# Mutating a minibinder against TusC

The target is the sulfurtransferase complex subunit TusC from Buchnera aphidicola.

Target sequence: MKNIAIIFSNSPYGNIISQDGLDITISLTTIVNKIEIFFIGDGVFQCLKYKNPSYIRSLDYTKKFKILKILGVKKFYCDKFSLKSRGLLHISNFLFSINILNIKNFIKKISKFDHILNF

Starting minibinder: MERIDVKSENLVVALVRDERGRFFVMLLRQPEGEPADEDHPLIRVRVSKAAYESLKPILLDAQ

In silico complex, binder last:
């Protein structure tokens, strides 16, 4: 049984890669020991709450992240520089409890996993 | 056609290359004593060749 790191580096807006990544991640929870989720670059937008209901995709993201938590995915990490450079470092509107790490510790955490997938 | 299946309890994760060269990840129900329900997948996602190749070792390790 292997441990998997899932990196989300793509925006939830304007591409389908991040939504497909969530579906793949949900499927993998049934066959692997542990999955931990990592957000970097434009992927940091995936962990935010949205007040505008016109974004149906954001409701799908909320539902799919809740499913992941029910399936035992409990650890979510976010790159500090990616948040800072996007003006998001001091906000409190994350969808879930997230561990903000500098890049050194972010890479160190990822390096402990058997497989790494990037979406 | 190429396919790797991993069964866990009443679920199957399938990594598929079809006859047209398209790549998929599927999550399927498989009731006890029955074949997997190919007609009503819980998840069916088309993936790139690169994603397929990255997923292949994960599924092989889980078999």
């Amino acid at each position: 049984m292997k441990n998997i790191a899932i990196i989300f580096s793509n925006s939830p807006y304007g591409n389908i890669i991040s939504q497909d990544g969530l579906d793949i991640t949900i499927s993998l929870t049934t066959i692997v020991n542990k999955i931990e989720i990592f957000f970097i670059g434009d992927g940091v937008f995936q962990c935010l709450k949205y007040k505008n209901p016109s974004y149906i995709r954001s409701l799908d993201y909320t539902k799919k992240f809740k499913i992941l938590k029910i399936l035992g995915v409990k650890k979510f990490y976010c790159d500090k520089f990616s948040l800072k450079s996007r003006g998001l470092l001091h906000i409190s509107n994350f969808l879930f409890s997230i561990n903000i790490l500098n890049i050194k510790n972010f890479i160190k955490k990822i390096s402990k996993f058997d497989h790494i997938l990037n979406f | 056609m190429e396919r790797i299946d991993v069964k866990s309890e009443n679920l199957v994760v399938a990594l598929v290359r079809d006859e047209r060269g398209r790549f998929f990840v599927m999550l399927l129900r498989q009731p006890e004593g029955e074949p997997a329900d190919e007609d009503h997948p819980l998840i069916r996602v088309r993936v790139s060749k690169a994603a397929y190749e990255s997923l292949k070792p994960i599924l092989l390790d889980a078999q």

Every structure and binding outcome here is computed rather than measured.

## I58E and D61L

Do I58E and D61L damage the interface? Yes, predicted binding suffers greatly, so the starting sequence remains our working design.

Binder Ile58 rests against the target's Ile4, His115 and Leu117, while binder Asp61, on the same helix, meets target Lys2 and hydrogen-bonds to His115. The mutant has no reliable placement. A charge in a hydrophobic patch could be responsible, as could the lost hydrogen bond.

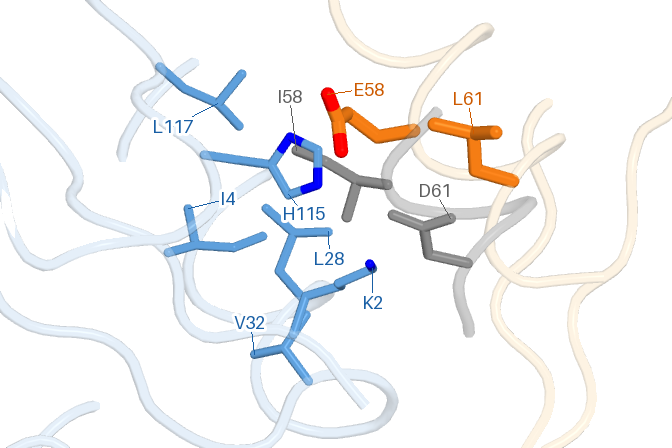
I58E and D61L, with old side chains gray, new ones orange, and target Lys2, Ile4, Leu28, Val32, His115 and Leu117 blue. The close-ups each come from a single predicted structure, whose polar contacts are dashed; a bond that most other predictions lack is treated as absent in the text.

## L27I

Would the L27I mutant be preferred over the working design? No, the working design is predicted to bind far better.

Leu27, on the binder's third strand, lies against target Ser27. With isoleucine, no convincing complex emerges. Both are hydrophobic and equal in size, so the position of the branch probably matters.

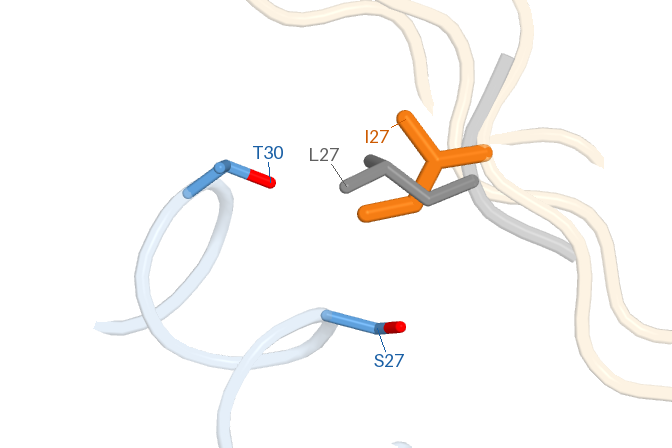
L27I beside target Ser27 and Thr30.

## V45M and A62S

If we introduce V45M and A62S, should the binder improve? No, expect a steep decline.

Binder Val45 meets target Asp20 and Asp23, and binder Ala62 meets target Ile31. The mutant cannot be placed with confidence. Methionine may be too long, or serine too polar beside isoleucine.

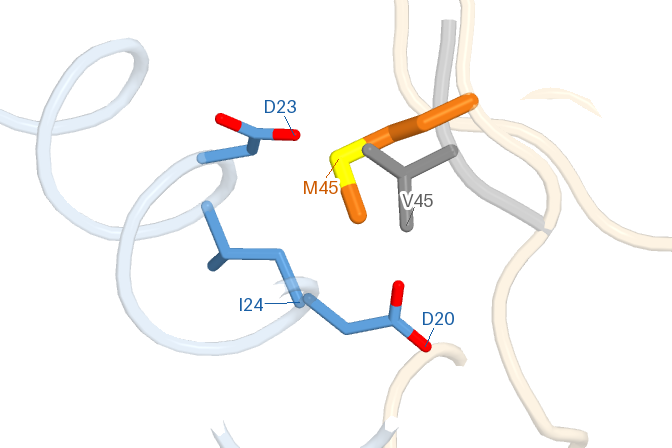
V45M near target Asp20, Asp23 and Ile24.

## V45A

Is binding better or worse after V45A? Worse, according to the prediction.

From the binder's fourth strand, valine reaches target Asp20 and Asp23, whereas alanine only grazes them. Its extra methyl groups seem to fill useful space, even beside acidic residues.

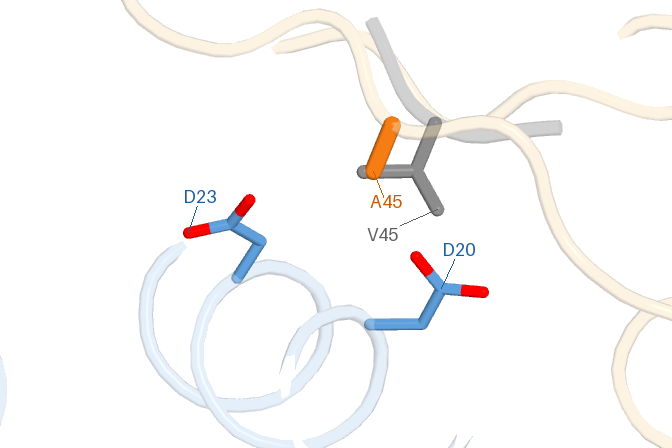
V45A facing target Asp20 and Asp23.

## V47M and S54D

What do V47M and S54D do to affinity? They lower the predicted affinity.

Binder loop residue 47 still touches target Ile24, and helix residue 54 still only brushes target Leu117. However, binder Val25 loses its contact with that same isoleucine. Methionine may crowd it out, though the new charge could also contribute.

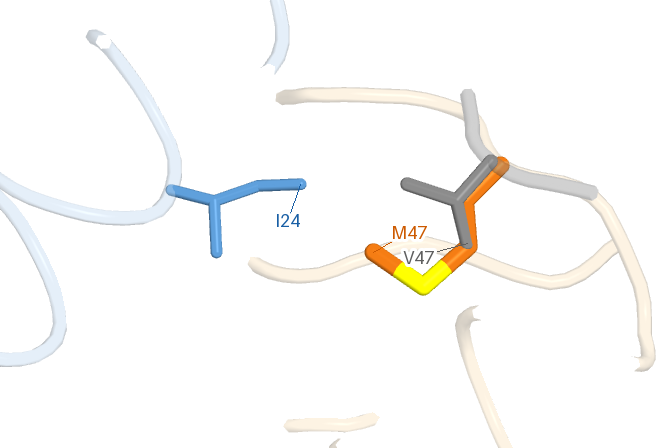
V47M beside target Ile24.

## E9G and V25F

Would the mutant with E9G and V25F bind less well? No, it is predicted to bind far better, and it becomes the working design.

On the binder's third strand, Val25 reaches only target Ile24, while Phe25 spans target Ile24, Ser27 and Leu28. Elsewhere, binder Ser8 and Leu55 gain packing against target Thr30 and Leu117, respectively, as binder Val13, Ile43 and Val45 lose some. The ring plausibly fills hydrophobic space better. Binder position 9 makes no lasting contact, but glycine could help its loop turn, so neither mutation gets sole credit.

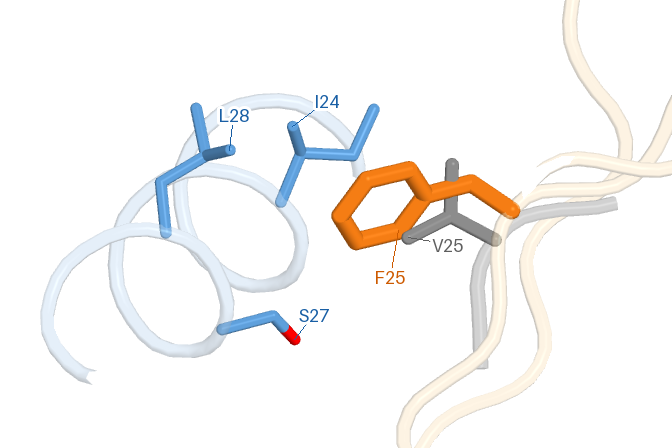
V25F with target Ile24, Ser27 and Leu28.

## R29P, A36P and E38D

Do R29P, A36P and E38D harm the interface? No, predicted binding benefits, and all three are carried forward.

None of these positions touches the target steadily, before or after. Yet binder Ile43 regains target Ile26, and binder Val45 picks up target Ile24. The prolines may stiffen the binder, but the contacts do not reveal the cause.

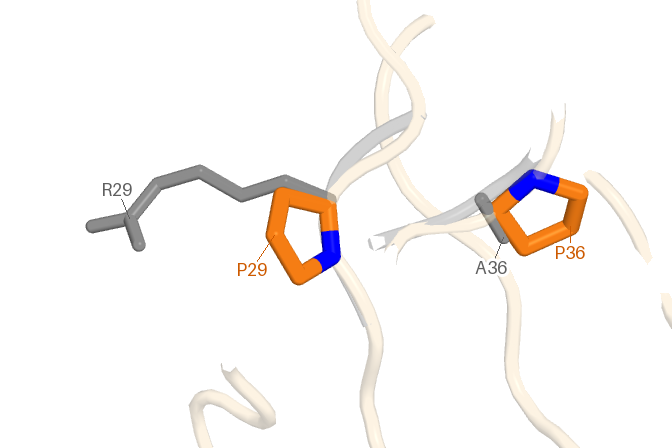
R29P and A36P, with no target residue near enough to draw.

## A51M

Should we prefer A51M to the working design? Yes, it is predicted to bind better, and we keep it.

Ala51, on the binder's helix, has no stable partner, but methionine reaches target Phe119. A flexible nonpolar chain suits an aromatic ring, so this added contact probably explains the gain.

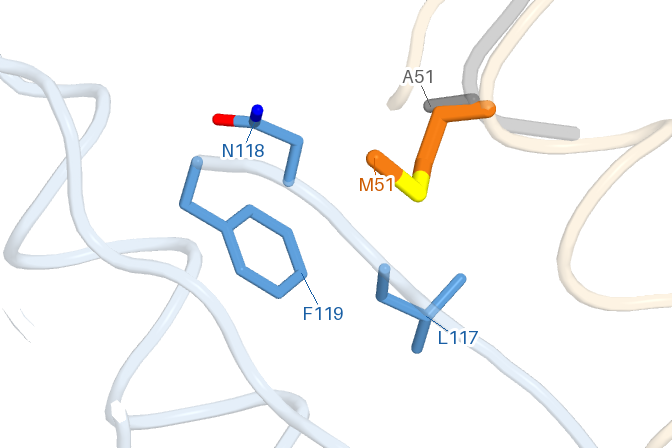
A51M near target Leu117, Asn118 and Phe119.

## L27D

Should we expect an improvement from L27D? No, the prediction is a large decline.

Binder Leu27 normally covers target Ser27, and this mutant finds no dependable pose. Although aspartate can hydrogen-bond to serine, this result and L27I together suggest that the site needs leucine's particular nonpolar shape.

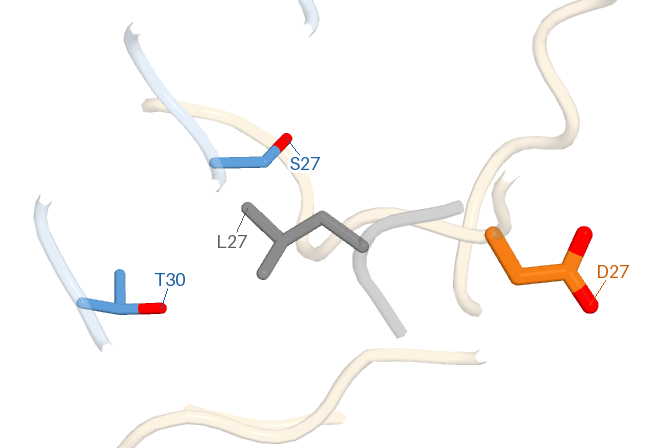
L27D, overlaid on the earlier design's pose, with target Ser27 and Thr30.

## S8D, D61L and A62Y

Does the binder do better or worse with S8D, D61L and A62Y? Far worse, as modelled.

Binder Ser8 hydrogen-bonds to the backbone of target Thr30, and binder Asp61 to target His115. Their replacements lose both bonds and hardly reach the target. Binder Tyr62 keeps alanine's contact with target Ile31 and adds Lys2 and Val32, but this apparently fails to compensate, and its bulk may itself interfere.

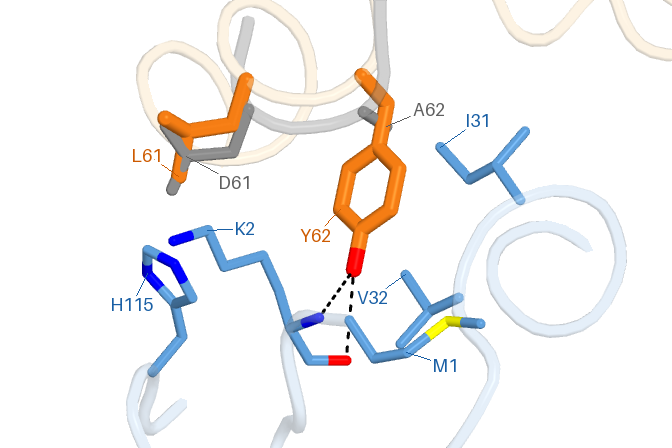
A62Y and D61L among target Met1, Lys2, Ile31, Val32 and His115.

## P36A, D39K and S54Q

How do P36A, D39K and S54Q affect affinity? They leave it about unchanged in the prediction, so the working design stays.

Binder loop positions 36 and 39 still lack steady contacts. Binder Gln54 skims target Ile116 and Leu117, where serine skims only the latter. These positions seem too peripheral for the changes to matter.

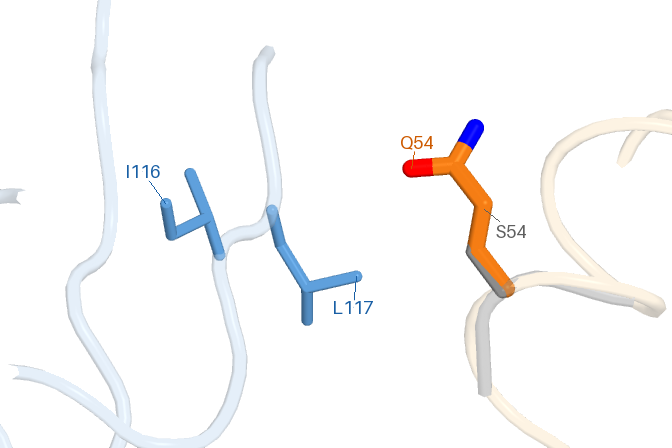
S54Q near target Ile116 and Leu117.

## A14S and F25N

Would a mutant carrying A14S and F25N bind less well? Yes, weaker binding is predicted.

Binder Asn25 gives up the ring's contacts with target Ile24, Ser27 and Leu28. Binder Phe24 takes them over, while binder Leu27 loses target Ser27, suggesting that the strand rearranges. Asparagine probably suits this patch poorly, although A14S, off the interface throughout, could affect the fold.

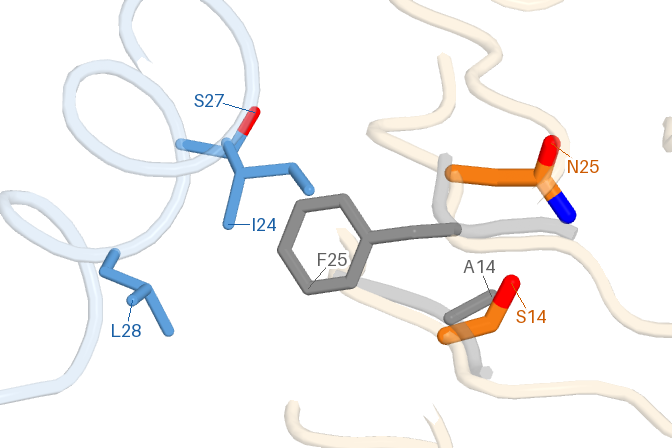
F25N and A14S with target Ile24, Ser27 and Leu28.

## I43H and V45F

Is the interface damaged by I43H and V45F? Yes, computed binding suffers badly.

Binder Ile43 sits against target Asp23 and Ile26, whereas histidine only brushes Asp23 and Ser27. Binder Phe45 retains target Asp20 and Ile24 and adds Asp23. Lost hydrophobic packing at 43, an oversized ring at 45, or both could be responsible.

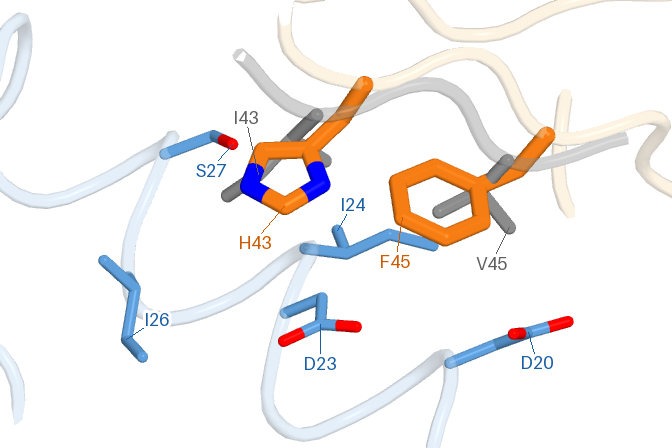
V45F and I43H along target Asp20, Asp23, Ile24, Ile26 and Ser27.

## M51L

Would M51L be preferred for engaging the target? No, neither version is predicted to bind better, and Met51 stays.

Leucine reaches target Phe119 just as methionine does, suggesting that nonpolar reach matters more than sulfur.

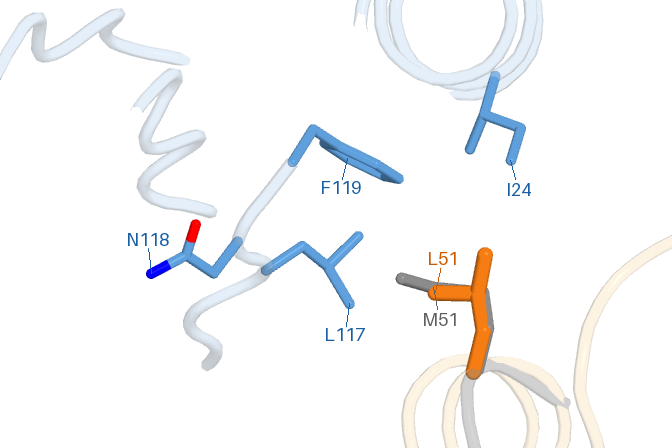
M51L with target Ile24, Leu117, Asn118 and Phe119.

## F25H, L27N and L55F

If we make F25H, L27N and L55F, should binding improve? No, expect a severe drop.

In the working design, these three residues together cover target Ile24, Ser27, Leu28 and Leu117. The mutant has no trustworthy placement. Added polarity on the strand and added bulk on the helix are both plausible causes.

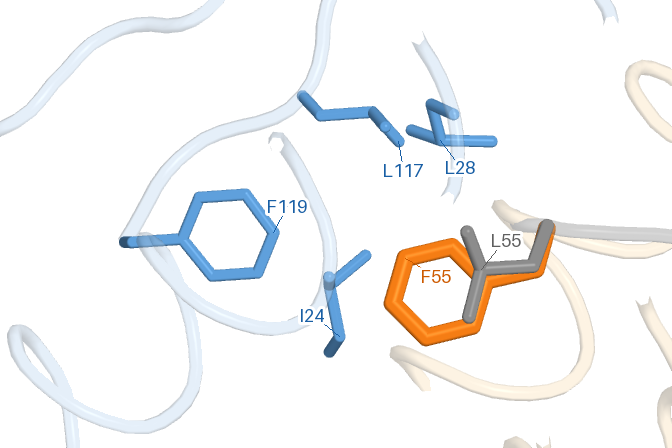
L55F among target Ile24, Leu28, Leu117 and Phe119.

## L27I and A62Q

Will binding be better or worse after L27I and A62Q? Much worse, by the prediction.

Binder Leu27 and Ala62 ordinarily meet target Ser27 and Ile31, respectively, but the mutant's pose is uncertain. Since L27I alone is very damaging in the starting design, we learn little about glutamine at 62.

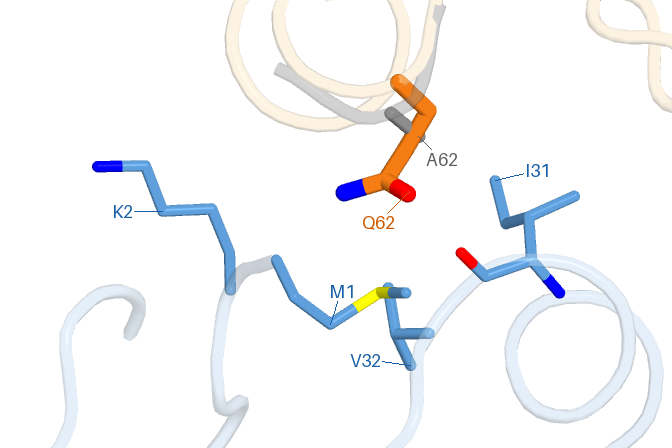
A62Q near target Met1, Lys2, Ile31 and Val32.

## R46K and D61E

What happens to affinity with R46K and D61E? It is predicted to stay about level, and neither mutation is kept.

Binder residue 46 remains marginal beside target Asp20. Binder Glu61 preserves the hydrogen bond to target His115 and adds contact with target Lys2. Either carboxylate apparently serves.

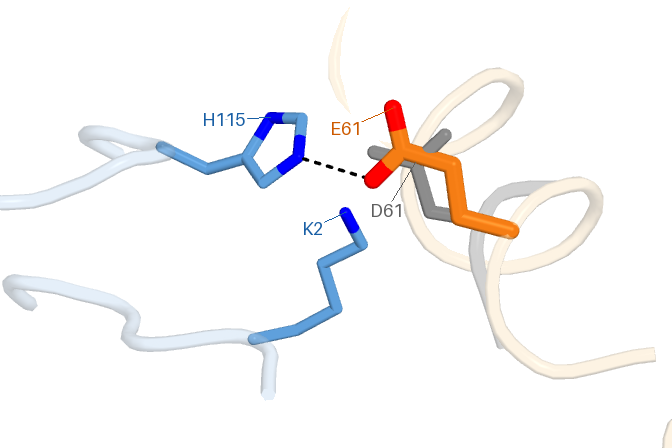
D61E beside target Lys2 and His115.

## F25I and M51L

Would F25I with M51L bind less well than the working design? No, it is predicted to bind about as well, and the working design stands.

Binder Leu51 keeps target Phe119, while binder Ile25 holds target Ile24 but gives up Ser27 and Leu28. The ring and its wider contacts therefore seem dispensable here, provided a sizeable hydrophobic side chain remains.

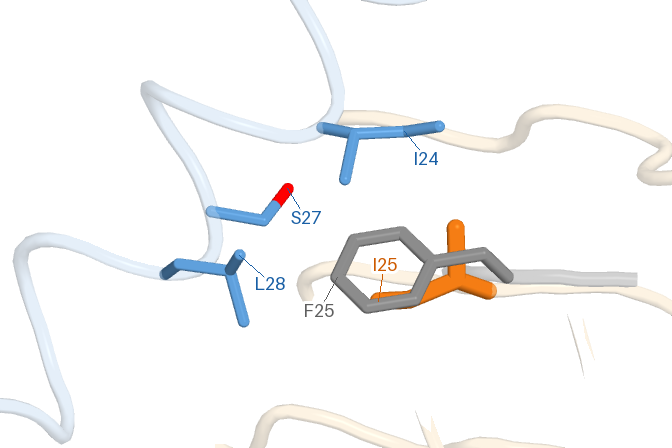
F25I with target Ile24, Ser27 and Leu28.

## What TusC wants from a binder

The best design carries E9G, V25F, R29P, A36P, E38D and A51M, and is predicted to bind far better than the start, with a confidently modelled interface.

Final sequence: MERIDVKSGNLVVALVRDERGRFFFMLLPQPEGEPPDDDHPLIRVRVSKAMYESLKPILLDAQ

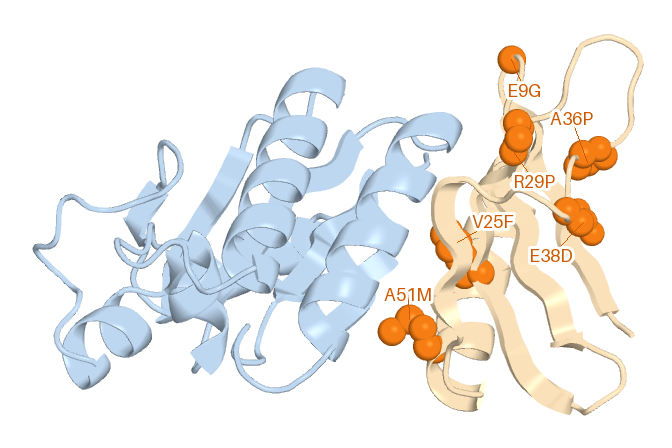
The final complex, with the target pale blue, the binder pale orange and side chains changed from the start as orange spheres.

The predictions favor a nonpolar face against the target helix from Asp20 to Ile31. On the binder's strands, that means phenylalanine or isoleucine at 25, leucine at 27, isoleucine at 43 and valine at 45. Binder Val6, Val13 and Leu59, never varied, join Ala62 around target Ile31.

On the binder's helix, they favor methionine or leucine at 51 to reach target Phe119, with binder Leu55 and Ile58 covering target Leu117. The favored designs also keep hydrogen bonds from binder Ser8 to the backbone of target Thr30, and from an acidic residue at 61 to target His115.

The predictions most clearly disfavor isoleucine or aspartate at binder position 27 and alanine at 45. Polar replacements at 25, 43 or 58, extra bulk at 45, 55 or 62, and loss of the hydrogen bonds also look risky, though that evidence comes only from combined mutations.